Side-chain swaps in a nanobody against a STAS domain protein

The target was a STAS domain-containing protein from Terrabacteria group bacterium ANGP1, and the binder was a nanobody of 120 residues. All structures and binding effects described here are model predictions, and none was measured in an experiment.

Target sequence: MMDPLAAVRVILKGDVVVASLEGEVDLSNARDIREDILGSIPNTATGLILDLTNTSYLDSQGIQVLLDVTELLGVRHQRIRLIVPKDALIRQVLSLTSLLSALALDQTMEDALANFQAADL

Starting design: QVQLQESGGGLVQAGGSLRLSCAASGSISLILAMGWYRQAPGKQRELVAHSRLGRPDRYADSVKGRFTISRDNAKNTVYLQMNSLKPEDTAVYYCNANVILSDGNAGFYWGQGTQVTVSS

Residues are numbered sequentially along each chain, without an antibody numbering scheme. The starting design sat on the target with all three binding loops. From CDR1, L30 lay against the target's V93 and L96, and L32 against its D59 and V93. From CDR2, R52 and R55 formed salt bridges with the target's E24, R58 paired with its D26, and L53 rested on its L89. In CDR3, N98 hydrogen-bonded to the target's S60, I100 nestled among its I63, V93, L96 and T97, and G104 met its S98 backbone to backbone.

1. The first mutant carried N98->D in CDR3. The asparagine had lain against the target's D59 and S60, hydrogen-bonding to both the side chain and the backbone of S60. With the swap, predicted affinity rose, and this became the best design so far. Aspartate kept those contacts, although it brought a like charge near D59. Elsewhere, the binder's R58 lost its salt bridge and G107 lost a backbone hydrogen bond to the target's S60. A carboxylate may accept hydrogen bonds from S60 well enough to outweigh these costs.

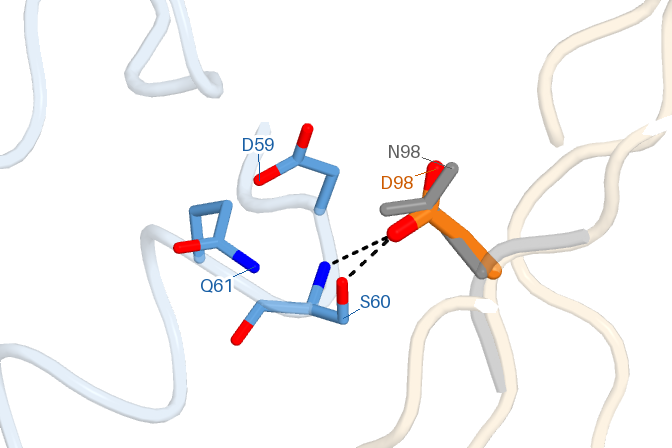
The N98->D swap beside the target's D59, S60 and Q61, with the old side chain gray, the new one orange and target residues blue. Dashes in these pictures mark polar contacts in a single prediction; the text counts only contacts that most of the models share.

2. This mutant combined V99->T and G104->L in CDR3. The valine had only grazed the target's S60, while the glycine had made a backbone hydrogen bond with its S98. The mutant was expected to bind far less tightly than the best design so far, and was dropped. It could not be placed reliably on the target. Either swap might have disturbed the loop, and their effects could not be separated.

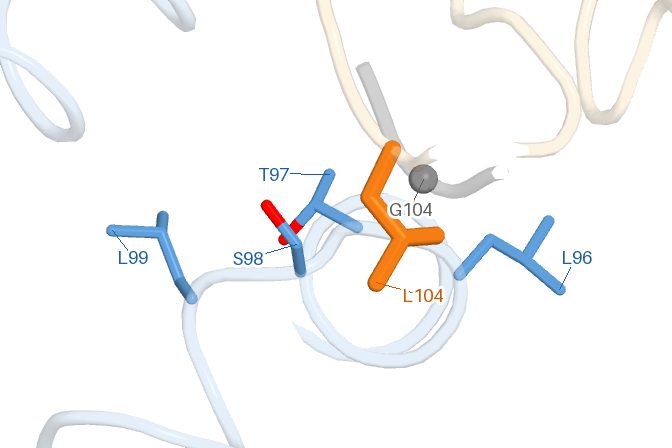
G104->L, laid onto the earlier design's pose, near the target's L96, T97, S98 and L99.

3. L32->R replaced a CDR1 leucine that touched the target's D59 and V93 and hydrogen-bonded through its backbone to Y57. The predicted verdict on binding was much worse, and the leucine stayed. No dependable pose emerged. Arginine might have paired with D59, but a long, charged side chain probably fitted poorly in this partly nonpolar space.

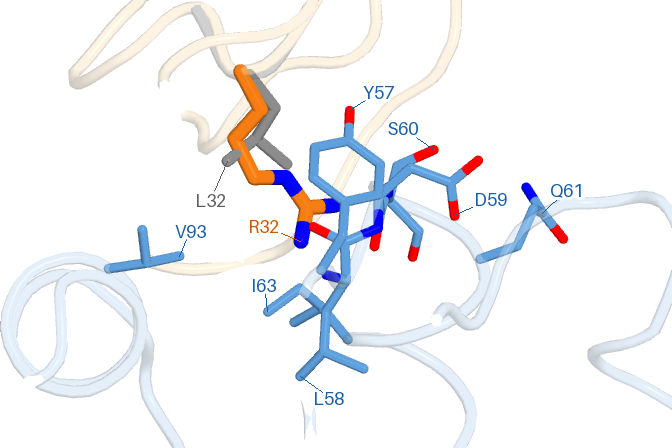
L32->R, laid onto the earlier design's pose, among target residues including Y57, D59 and V93.

4. L30->A shortened the CDR1 side chain that lay on the target's V93 and L96. Modelled affinity fell, and the swap was not kept. Alanine merely brushed L96. The binder's F108 gained contact with the target's L27, while its L53 left the target's L89. The likely cost was the loss of hydrophobic cover over V93 and L96, which a methyl group is too small to supply.

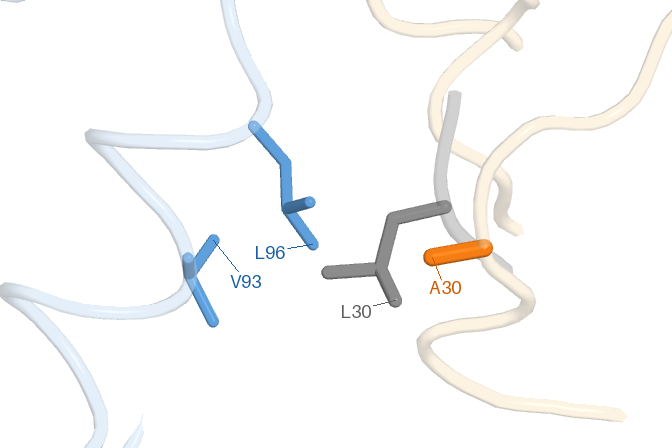
L30->A beside the target's V93 and L96.

5. G104->N added a polar side chain to the CDR3 residue whose backbone bonded to the target's S98. This mutant was predicted to bind less tightly than the best design so far, and was set aside. Asparagine preserved the backbone bond and added contact with the target's L96 and T97, but the binder's L32 lost its hydrogen bond to the target's Y57. Perhaps the amide was partly buried without finding a partner of its own.

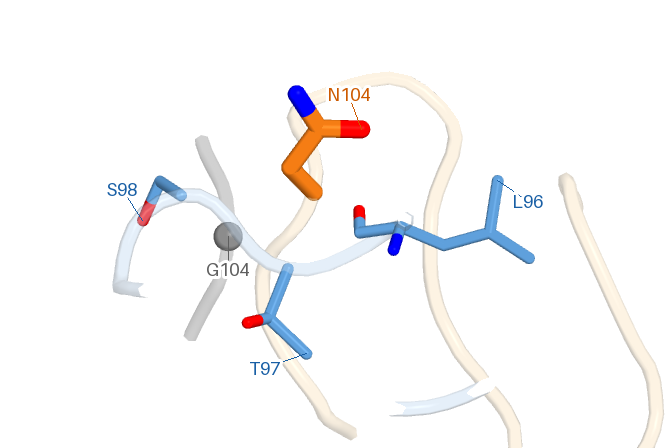
G104->N beside the target's L96, T97 and S98.

6. L32->I exchanged the leucine on the target's D59 and V93, with its backbone bond to Y57, for an isomer. Computed binding improved, making this the best design so far. Isoleucine packed against Y57 and D59, giving up the V93 contact and the hydrogen bond. Those changes do not readily explain the gain. Taken with the arginine mutant, the result suggested a preference for a compact hydrophobic side chain here.

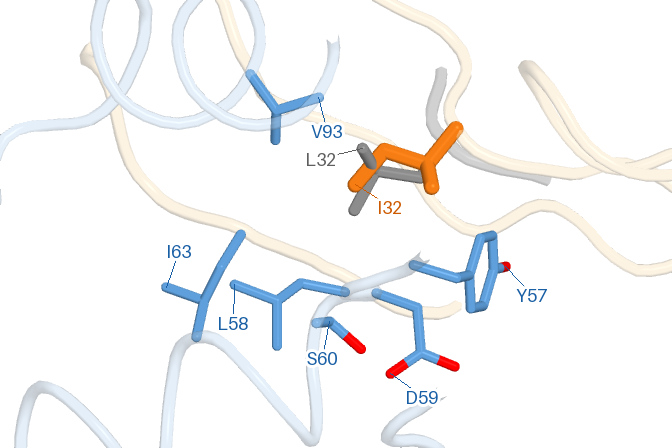
L32->I among target residues including Y57, D59 and V93.

7. S29->F put an aromatic ring in CDR1, where serine had made only glancing contact with the target's L96. Predicted affinity dropped sharply, and the serine was retained. The mutant had no trustworthy position on the target. Although phenylalanine often pairs well with leucine, its rigid ring may have crowded this edge of the interface or altered the loop.

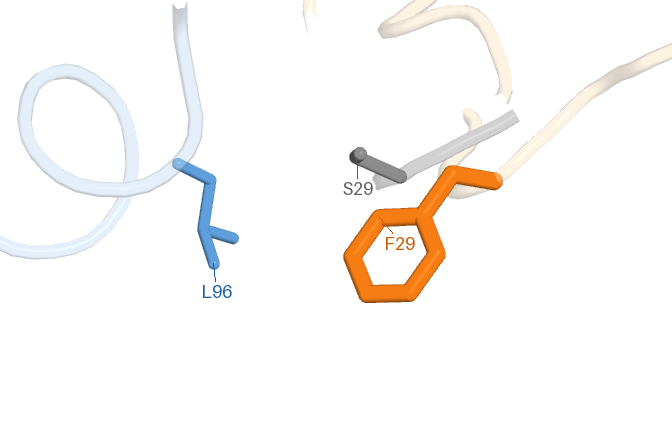
S29->F beside the target's L96.

8. I100->F enlarged the CDR3 side chain seated against the target's V93, L96 and T97. The mutant was expected to bind much more weakly than the best design so far, and went no further. Its placement was uncertain. Since both side chains are hydrophobic, the patch probably demanded a particular shape, which a broad, flat ring could not match.

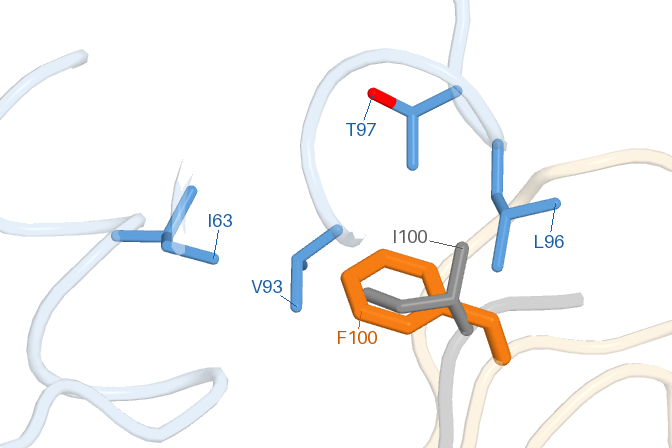
I100->F near the target's I63, V93, L96 and T97.

9. I100->Q came together with G104->L, changing both the isoleucine on the target's V93, L96 and T97 and the glycine bonded to its S98. In the prediction, binding worsened greatly, and neither swap was kept. Again no reliable pose was found. A polar amide would be expected to suit a largely hydrophobic patch poorly, but the leucine could also have contributed.

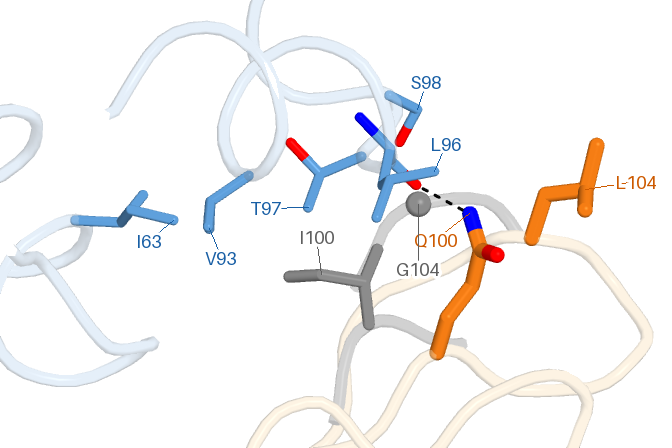
I100->Q and G104->L near the target's I63, V93, L96, T97 and S98.

10. R52->V replaced a CDR2 arginine that formed a salt bridge with the target's E24 and lay against its Y57. Modelled affinity fell steeply, so the arginine remained. The mutant could not be positioned with confidence. Valine has neither the charge to pair with E24 nor the reach of arginine along a tyrosine ring, so the swap probably removed an anchor.

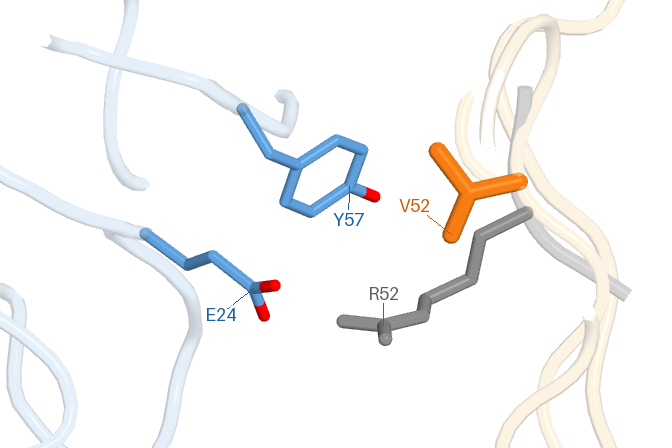
R52->V beside the target's E24 and Y57.

11. F108->D introduced an acid in CDR3, where the phenylalanine by then scarcely reached the target's S60. This mutant was predicted to bind more tightly than the best design so far, and took its place. Aspartate only skimmed the target's S60 and Q61, so direct contacts did not account for the gain. A polar side chain may simply have suited this peripheral position better than an underused ring.

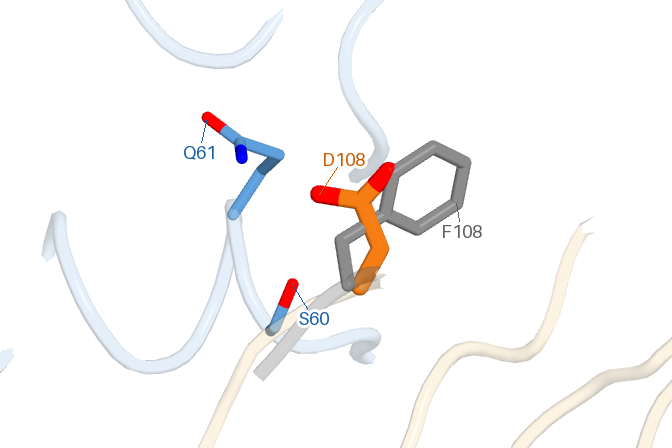
F108->D near the target's S60 and Q61.

12. S102->G removed a CDR3 side chain that had no consistent contact with the target. Computed binding held about steady, and the swap was not carried forward. Glycine made no lasting contact either, which suggested that this position contributed little to recognition.

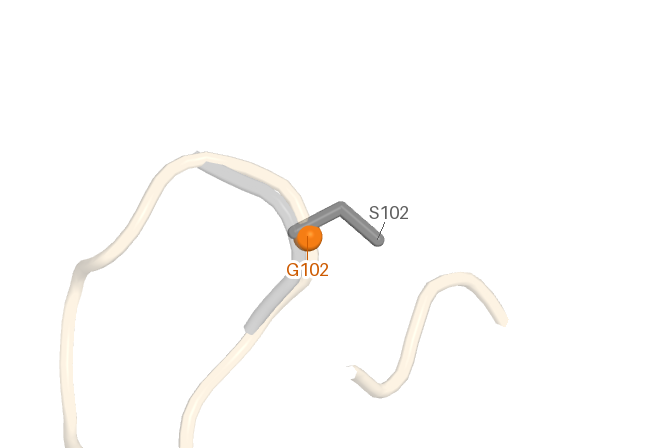
S102->G, with no target residue close enough to be drawn.

13. S29->R lengthened the CDR1 residue that lightly touched the target's L96. Predicted affinity was essentially unchanged, and the best design so far kept its serine. Arginine lay against L96 and hydrogen-bonded to its backbone. Unlike the phenylalanine tried here, a flexible polar chain was apparently accommodated, though the cost of ordering it may have cancelled the new contacts.

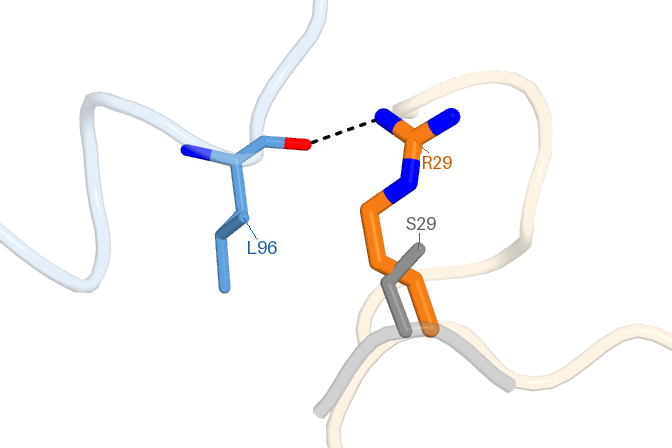
S29->R beside the target's L96.

14. I100->L was paired with G104->L, again changing the isoleucine on the target's V93, L96 and T97 and the glycine bonded to its S98. The mutant was expected to bind far less tightly than the best design so far, and was discarded. The pose shifted, taking L100 to the target's I63 and L99, and L104 to its L67. The binder's I32 gained contact with the target's S60, but R52, L53 and R55 lost their respective contacts with the target's E24, L89 and S56. The leucines seemed to favor another hydrophobic surface at the expense of CDR2's grip, though neither could be blamed alone.

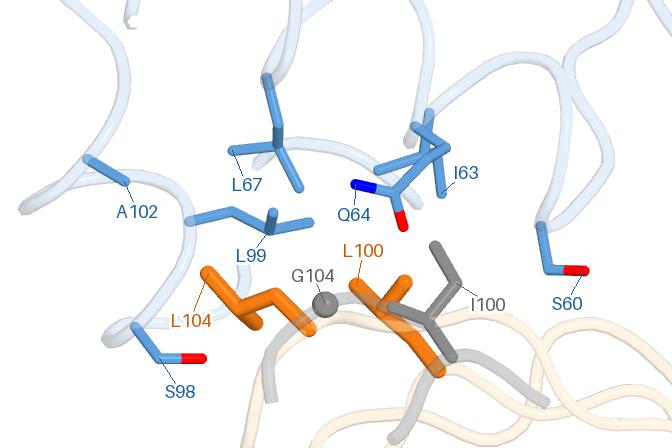
I100->L and G104->L, with the old binder laid onto the new pose, near target residues including I63, L67, S98 and L99.

15. G104->R and D108->E were made together in CDR3. The glycine had bonded to the backbone of the target's S98, and the aspartate had just reached its S60 and Q61. The predicted verdict was improved binding, and both swaps were kept. Arginine preserved the S98 bond, lay along the target's L96, T97 and S98, and hydrogen-bonded to the backbone of S95 and T97. Glutamate only grazed the target's S60. Arginine may have reached backbone carbonyls that the shorter asparagine could not, but the gain belonged to the pair, since neither swap was tested alone.

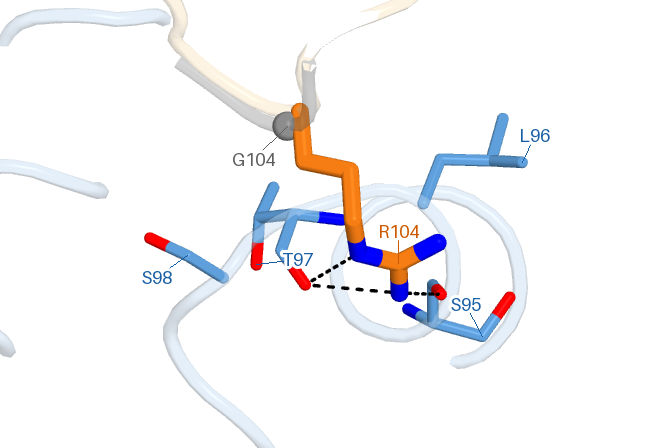
G104->R beside the target's S95, L96, T97 and S98.

That mutant was the best design overall. It differed from the start by L32->I, N98->D, G104->R and F108->E, and was predicted to bind far better. Its interface was modelled with confidence, and the salt bridge from the binder's R58 to the target's D26 was present once more.

Final design: QVQLQESGGGLVQAGGSLRLSCAASGSISLIIAMGWYRQAPGKQRELVAHSRLGRPDRYADSVKGRFTISRDNAKNTVYLQMNSLKPEDTAVYYCNADVILSDRNAGEYWGQGTQVTVSS

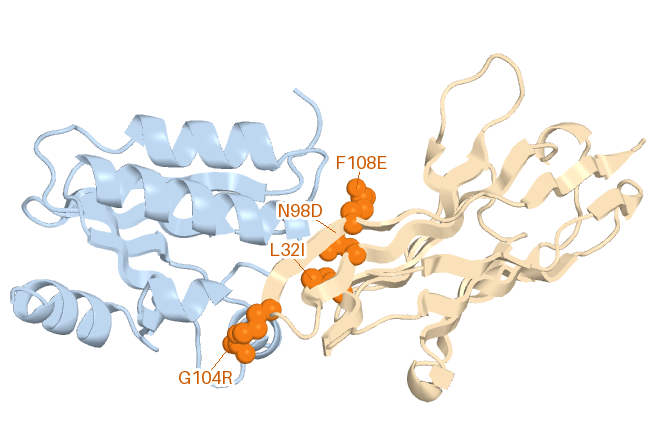
The whole final complex, with the target pale blue, the binder pale orange and the side chains that differ from the start as orange spheres.

For this target, the predictions favored aliphatic side chains of the right shape: the binder's L30 and I100 on the target's patch around V93 and L96, and I32 against its Y57 and D59. They favored arginine at binder position 52, facing the target's E24 and Y57, with R55 and R58 supplying further salt bridges that were never varied. Aspartate was preferred at binder position 98, bonding to the target's S60. The best combination also had arginine at 104, reaching the target's backbone from S95 to S98, and an acid at the peripheral position 108. The predictions argued against phenylalanine at binder positions 29 and 100, alanine at 30, arginine at 32, valine at 52 and asparagine at 104. Leucine at 104 also deserved caution, since every mutant carrying it had much weaker predicted binding, though always alongside another swap.